Side-chain replacements in a minibinder against MoaD

The target is the molybdopterin biosynthesis protein MoaD from the Azotobacter group.

Target sequence: MPTLFVPAPFRKSVEDLSRLEVGAGSVSALLREVDTRYPGFNAQLHGPDGSVKKYIRIFVNGKDIKALDGMETALDTRDEVFIVSAMAGG

Starting binder sequence: SPSERLDREIDSQAKIIIHAGIAARENIDMIVNGGDEEAIDLFAGNIKDAGEEVDFLIRLLKEKLAQ

Co-folded model of the target and the binder:
């Protein structure tokens, strides 16, 4: 299963875990599955217009998804997904 | 095991810090190549958040050495 790595500001939403194994075929599907397990997780990533906040970056295997297929970037079982926040909120 | 969990947490923190650095590098490139004024604030935020992740990693490493 793909692995999601969670930075400190978001860990309270996911039982203080720094990583989660999440069965999903795309970044968008992965984030939906995490929000299903931990309601409210995705709300932290999105602004009022439903788009991802400008200070949130999502990486797959060290590459920003903006340089890939965005939220529809395909995931394989060994892929590592990282959320990065530029917001000093913690 | 507790030792295996600690090793996994250390690995996670190291990877998270590396990715914060990659994002900060992108902010630098946006300034240098694109003149993006807002990228200064994004860079500063990435560095501050990365500092908090480093502090947590230091605590985990001290725990590892205490074993």

All structures and binding effects described here come from computational predictions of the complex, not from measurement.

Step 1. With H19N in the first helix of the starting binder, the modelled interaction gets much stronger. Histidine lies against target F59 and F82, whereas the smaller asparagine touches only F82. In the binder's second helix, N46 and D49 gain hydrogen bonds to target S85, although a few contacts elsewhere disappear. Removing the ring may let the helices settle better against the target's strands. This design becomes the template, the best design so far and the basis for further replacements.

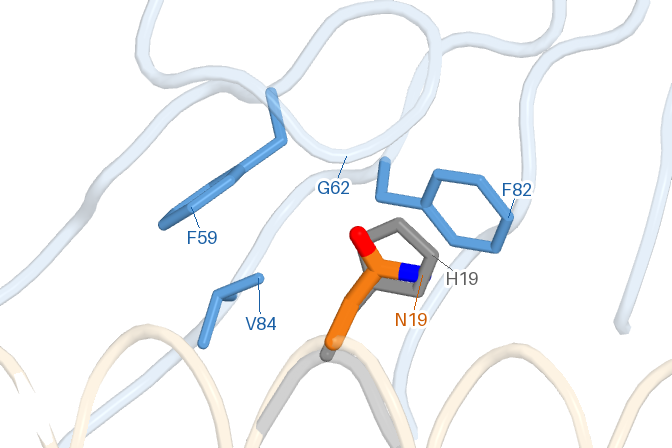
H19N beside target F59, G62, F82 and V84, with the old side chain in gray, the new one in orange and target residues in blue. These views use one predicted model apiece and draw its polar contacts as dashes; the description keeps to bonds found in a majority of the models.

Step 2. I16V/N19S/E38L is predicted to be highly deleterious, and the binder has no reliable placement on the target. In the template, binder I16 rests on target F5, N19 rests on target F82, and E38 forms a salt bridge with target K54. Shortening two packing side chains while removing that charge pair probably leaves too little support, but the effects cannot be separated. The template is unchanged.

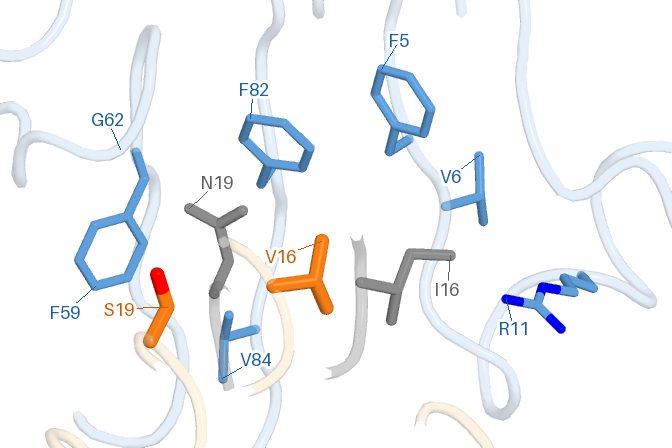
I16V and N19S with target F5, R11, F59, F82 and V84.

Step 3. N46K, in the second helix, is predicted to be severely damaging. Binder N46 hydrogen-bonds to the backbone of target S85, while the lysine variant yields no trustworthy complex. A long, charged side chain may be hard to fit so close to the target's main chain. N46 stays.

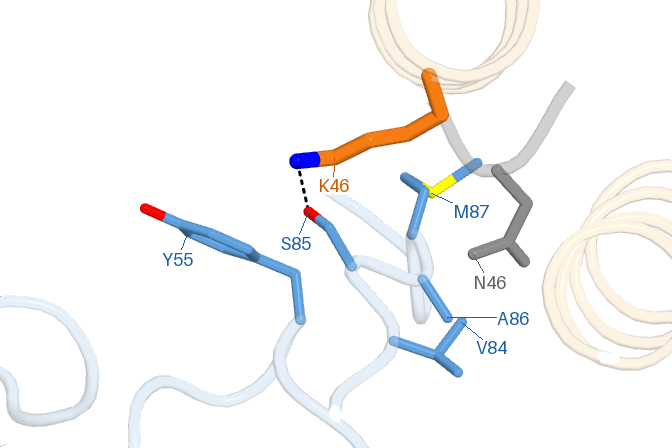
N46K near target Y55, V84, S85, A86 and M87.

Step 4. After N19M/E26N, the modelled interaction gets much weaker. Methionine extends the binder's packing from target F82 to F59 and G62, but N26 loses the glutamate's salt bridge with target R57 and only grazes F59 and D64. The hydrogen bond from binder N46 to target S85 also goes. The lost charge pair, renewed bulk at binder position 19, or both could be responsible. Neither replacement is kept.

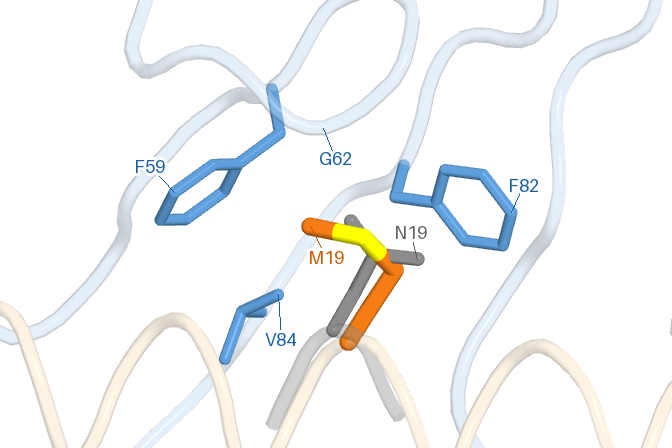
N19M with target F59, G62, F82 and V84.

Step 5. Q13N is predicted to be strongly deleterious. Both amides hydrogen-bond to target R11, so the local contact does not explain the result. Farther away, the salt bridge from binder E38 to target K54 is lost, as is the hydrogen bond from binder N46 to target S85. One possibility is that the shorter asparagine reaches R11 only by shifting the whole binder. The template retains Q13.

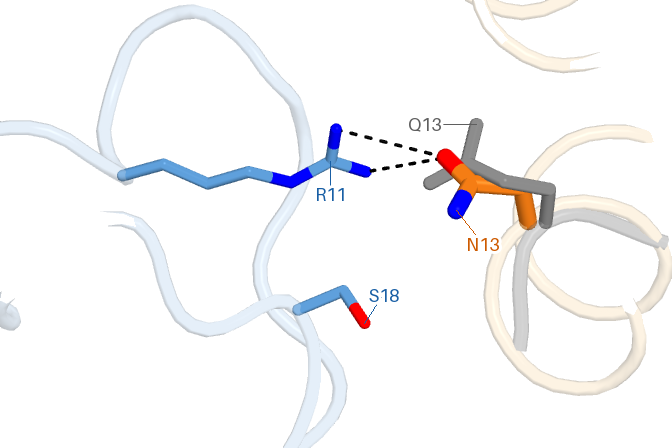
Q13N near target R11 and S18.

Step 6. N27Y/E53D is predicted to be beneficial. In the first helix, N27 scarcely reaches target R57, whereas tyrosine lies against it, a favorable arrangement for an aromatic ring and an arginine. In the second helix, D53 preserves the glutamate's salt bridge with target R11 and its hydrogen bond to the backbone of target A8, and adds packing on target P7 and A8. Binder I16 and D49 also pick up target P7 and P9, respectively, while binder N46 gives up its hydrogen bond to S85. The shorter acid may draw this target loop closer, though either replacement could account for the gain. Both enter the template.

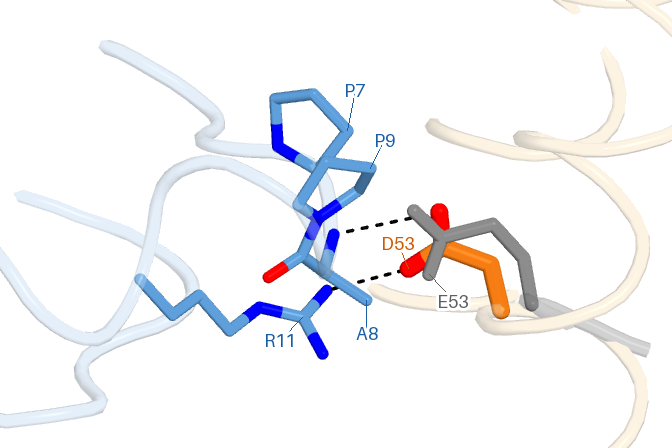
E53D with target P7, A8, P9 and R11.

Step 7. The modelled interaction gets much weaker with E26Q/E52L. Binder E26 forms a salt bridge with target R57 but sits near the like-charged target D64. Glutamine removes that repulsion and keeps a hydrogen bond to R57, while L52 packs on target A8, which E52 only brushes. Leaving R57 without its acidic partner may cost more than these changes return, although the leucine could also be at fault. The pair is discarded.

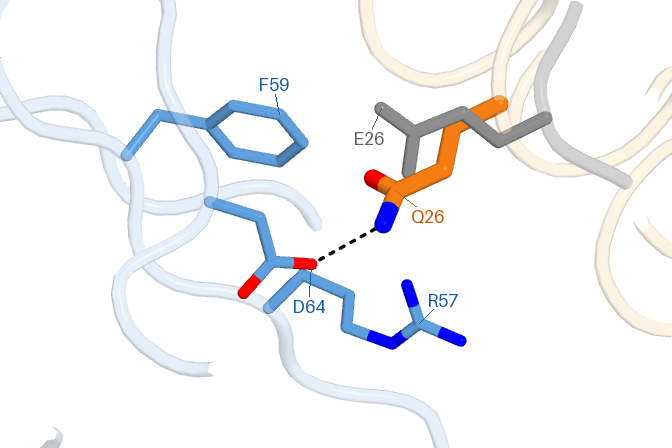
E26Q beside target R57, F59 and D64.

Step 8. A23V/Y27F is predicted to be very damaging. Valine widens the contact of binder position 23 from target F59 to R57 and V84, and F27 stays on R57 while reaching target A86. The added contacts do not account for the loss. A branched side chain may crowd the space that alanine fills, or the tyrosine hydroxyl may matter. A23 and Y27 remain.

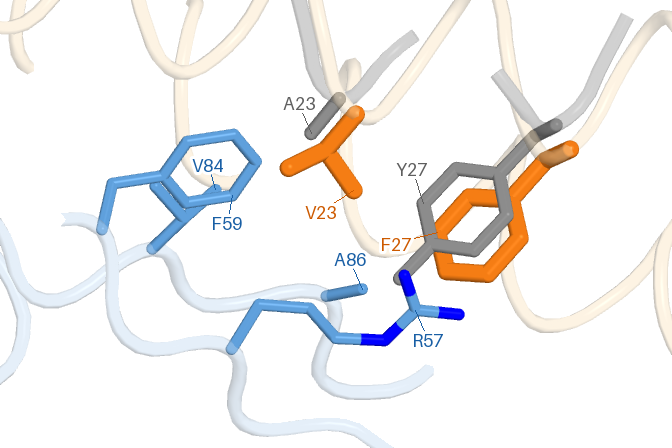
A23V and Y27F with target R57, F59, V84 and A86.

Step 9. F56Y is predicted to be neutral. Either ring, in the binder's second helix, makes only glancing contact with target R11, and new packing of binder E52 on target A8 brings no clear benefit. The position appears peripheral enough to accept a hydroxyl. The template keeps F56.

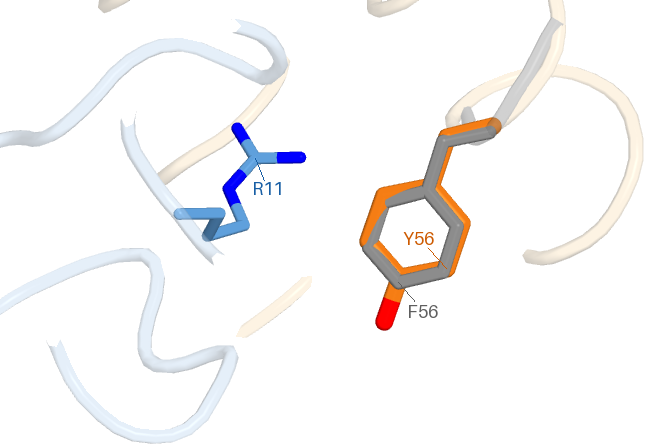
F56Y near target R11.

Step 10. With D53N, the modelled interaction gets weaker. Asparagine still hydrogen-bonds to the backbone of target A8, but the salt bridge with target R11 becomes a hydrogen bond and the packing on target P7 and A8 is lost. A new hydrogen bond from binder Q13 to target S18 does not compensate. Because the two side chains are nearly the same size, the result points to the value of the negative charge. D53 is retained.

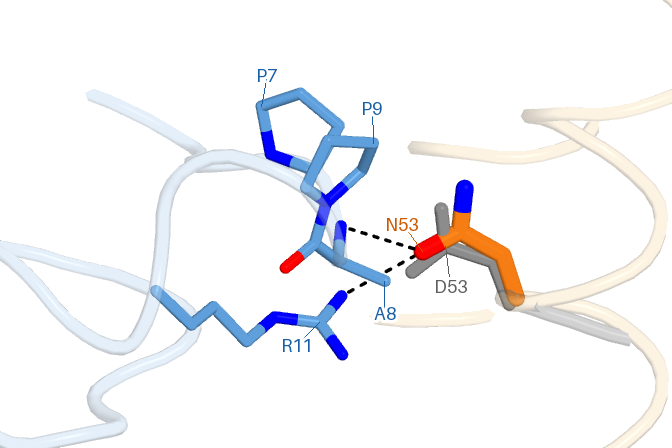
D53N with target P7, A8, P9 and R11.

Step 11. G45I is predicted to be highly deleterious. Binder G45, in the second helix, lies just within reach of target residues S85 to A88. Isoleucine packs on A86, and binder Y27 gains a hydrogen bond to target R57, so the contacts alone offer no reason for the decline. A bulky side chain here may hinder the close approach of this target segment. Glycine stays.

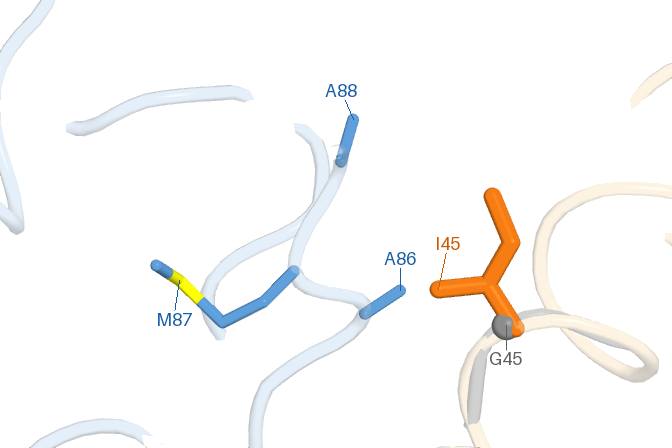
G45I beside target A86, M87 and A88.

Step 12. Q13T/I16F/A23D is predicted to be severely damaging, with no dependable binding position found. In the template, binder Q13 hydrogen-bonds to target R11, I16 nestles among target F5, P7 and F82, and A23 rests on target F59. Threonine may be too short, phenylalanine too large, and aspartate poorly suited to an aromatic surface, but none is tested alone. All are dropped.

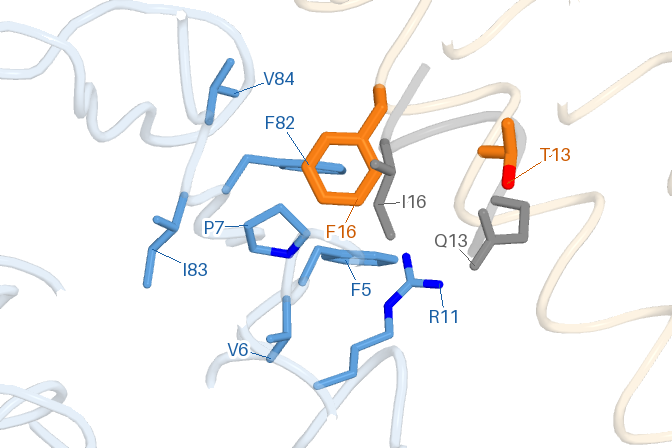
I16F and Q13T with target F5, P7, R11, F82 and V84.

Step 13. Under A20K/G45P, the modelled interaction gets much weaker, and the binder's placement becomes uncertain. Binder A20 lightly touches the nonpolar target V84, and G45 faces target S85 to A88. Lysine would bring a long, charged side chain into a tight space, while proline is likely to distort the second helix. Either could explain the result, and the template stands.

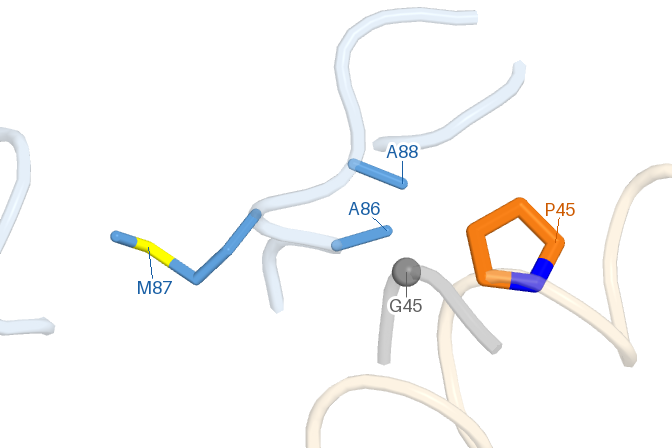
G45P near target A86, M87 and A88.

Step 14. N46T is predicted to be tolerated, with essentially no change. In the current template, binder N46 packs on target A86, whereas threonine only skims target V84, S85 and A86. Together with step 3, this suggests that a compact, uncharged side chain matters more here than any particular contact. N46 is kept.

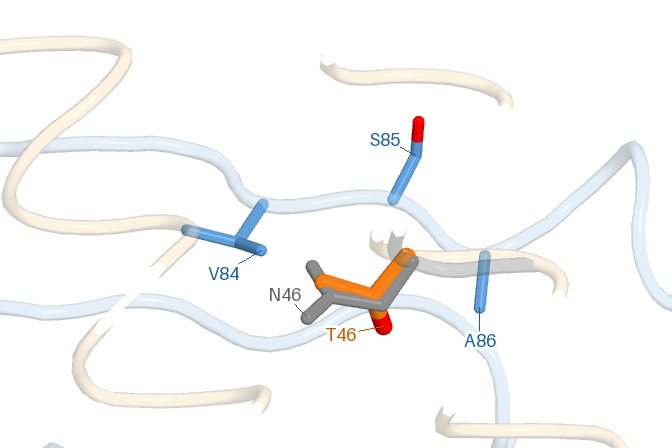
N46T with target V84, S85 and A86.

Step 15. S12W/A23M is predicted to be strongly deleterious. Binder S12 packs on target F5 and hydrogen-bonds to target R19. Tryptophan touches both but loses the hydrogen bond, and packing is also lost between binder R8 and target R19 and between binder K15 and target F5. M23, like the earlier valine, spreads from target F59 to R57 and V84. Either larger side chain may hold the first helix away from the target, and neither is adopted.

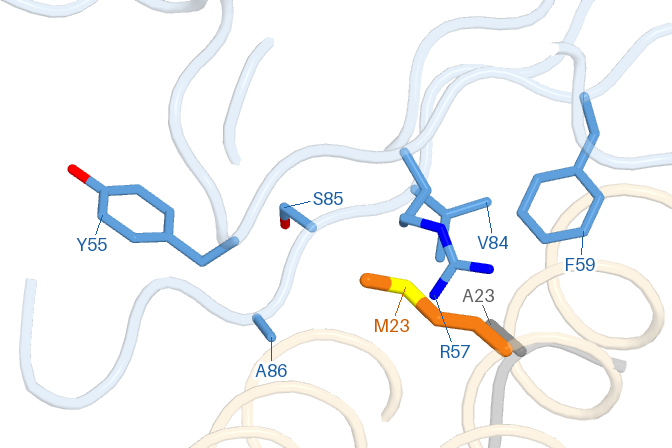
A23M among target Y55, R57, F59, V84 and A86.

Step 16. With D53L, the modelled interaction gets much weaker, and no credible complex emerges. Leucine can neither pair with target R11 nor hydrogen-bond to the backbone of target A8, as binder D53 does. The milder loss with asparagine, which keeps hydrogen bonds to both, suggests that polarity and charge each contribute. The template retains aspartate.

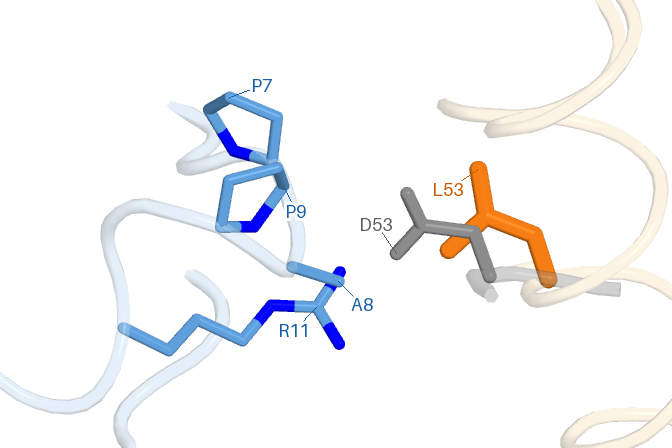
D53L with target P7, A8, P9 and R11.

Step 17. I22L/E26Q/M30E, all in the first helix, is predicted to be advantageous. L22 keeps the isoleucine's contact with target F59 and adds G62. Q26 hydrogen-bonds to target R57 and D64 and packs against them and F59, replacing an acid that attracted R57 but lay close to the acidic D64. E30 forms a salt bridge with R57, where M30 had no stable contact. Binder Y27 also gains a hydrogen bond to R57 and packing on target A86, and binder A23 reaches target V84. The contrast with step 7 suggests that glutamine suits position 26 once another acid serves R57, although the accompanying replacements differ and none is isolated. All three pass into the template.

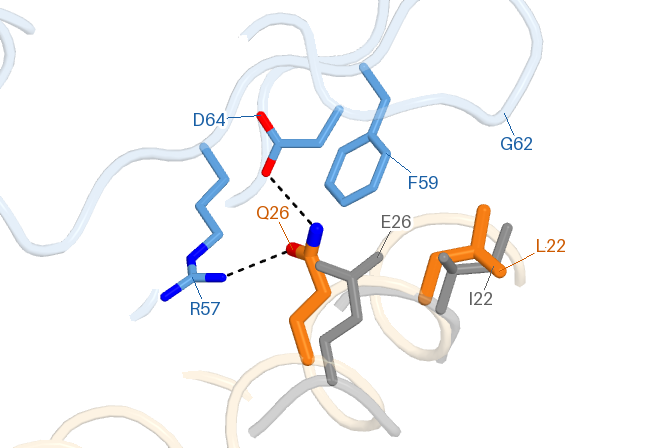
E26Q and I22L with target R57, F59, G62 and D64.

Step 18. E30I/E52D is predicted to be deleterious. Isoleucine gives up the salt bridge with target R57 and hardly touches it, and binder Y27 loses its packing on target A86. At binder position 52, both acids are only marginally in contact with target A8 and P9. The lost salt bridge is therefore the likelier cause, though the aspartate cannot be excluded. The template is unchanged.

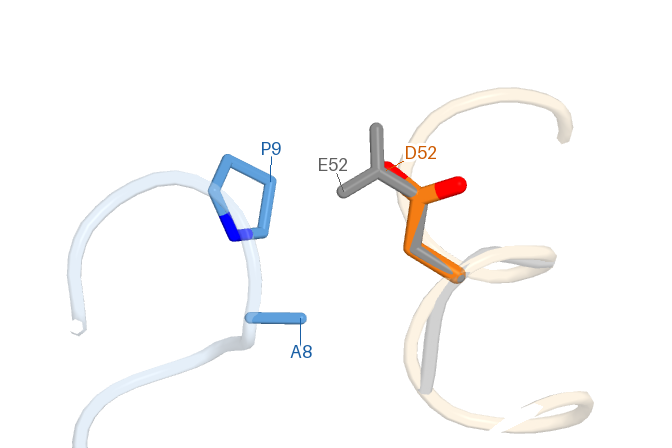
E52D near target A8 and P9.

Step 19. The modelled interaction gets much weaker with S12Y/A20I/G45F. Y12 packs on target F5 and R19 but lacks the serine's hydrogen bond, and binder R8 and K15 lose the same packing as they do in the tryptophan variant. I20 presses on target V84 and F45 on target A86 and M87, while binder Y27 loses its hydrogen bond to target R57. Enlarging three small residues probably crowds the interface, with the share of each unknown. These replacements are not carried forward.

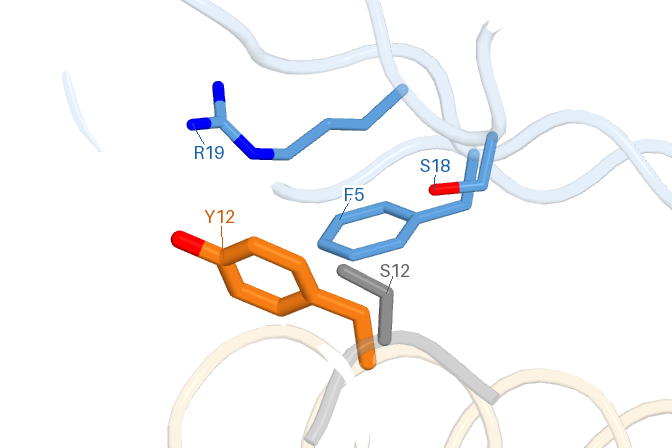
S12Y with target F5, S18 and R19.

The best design overall is the template from step 17, which carries H19N/I22L/E26Q/N27Y/M30E/E53D. Its interface is modelled with confidence, and its predicted interaction is much stronger than that of the starting binder.

Final binder sequence: SPSERLDREIDSQAKIIINAGLAARQYIDEIVNGGDEEAIDLFAGNIKDAGEDVDFLIRLLKEKLAQ

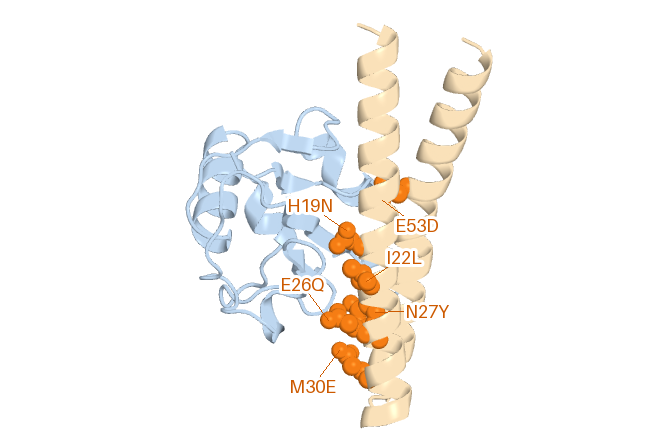
The final complex, with the target in pale blue, the binder in pale orange and side chains that differ from the start as orange spheres.

Against MoaD, the predictions favor a first helix that covers the exposed nonpolar face of the target's strands with modestly sized side chains. Binder I16 sits on target F5, P7 and F82, and L22 and A23 sit on F59. At binder position 19, asparagine is clearly preferred to histidine beside F82. Polar residues border this patch, with binder S12 bonded to target R19, K15 paired with target E80, and Q13, preferred to the shorter asparagine, reaching target R11.

The predictions also favor an acidic partner for target R11 and for target R57. Binder D53 pairs with R11 and binds the backbone of target A8, and both an amide and a hydrophobic substitute fare worse. Around R57, the favored combination is an acid at binder position 30, tyrosine at 27 and a neutral glutamine at 26 that can also bond to target D64. In the second helix, binder D49 hydrogen-bonds along target S85 to A88, a role seen in the models but not tested by replacement. Nearby, the models favor glycine at binder position 45 and a compact polar residue, asparagine or threonine, at 46.

The predictions disfavor lysine at binder position 46, leaving either arginine without its acid, and added bulk at the small binder positions 12, 20, 23 and 45. The evidence on bulk is direct for position 45 and comes from combined replacements for the others. At these positions, larger side chains often touch more of the target while the modelled interaction gets weaker, so a close fit appears to count for more than additional contact.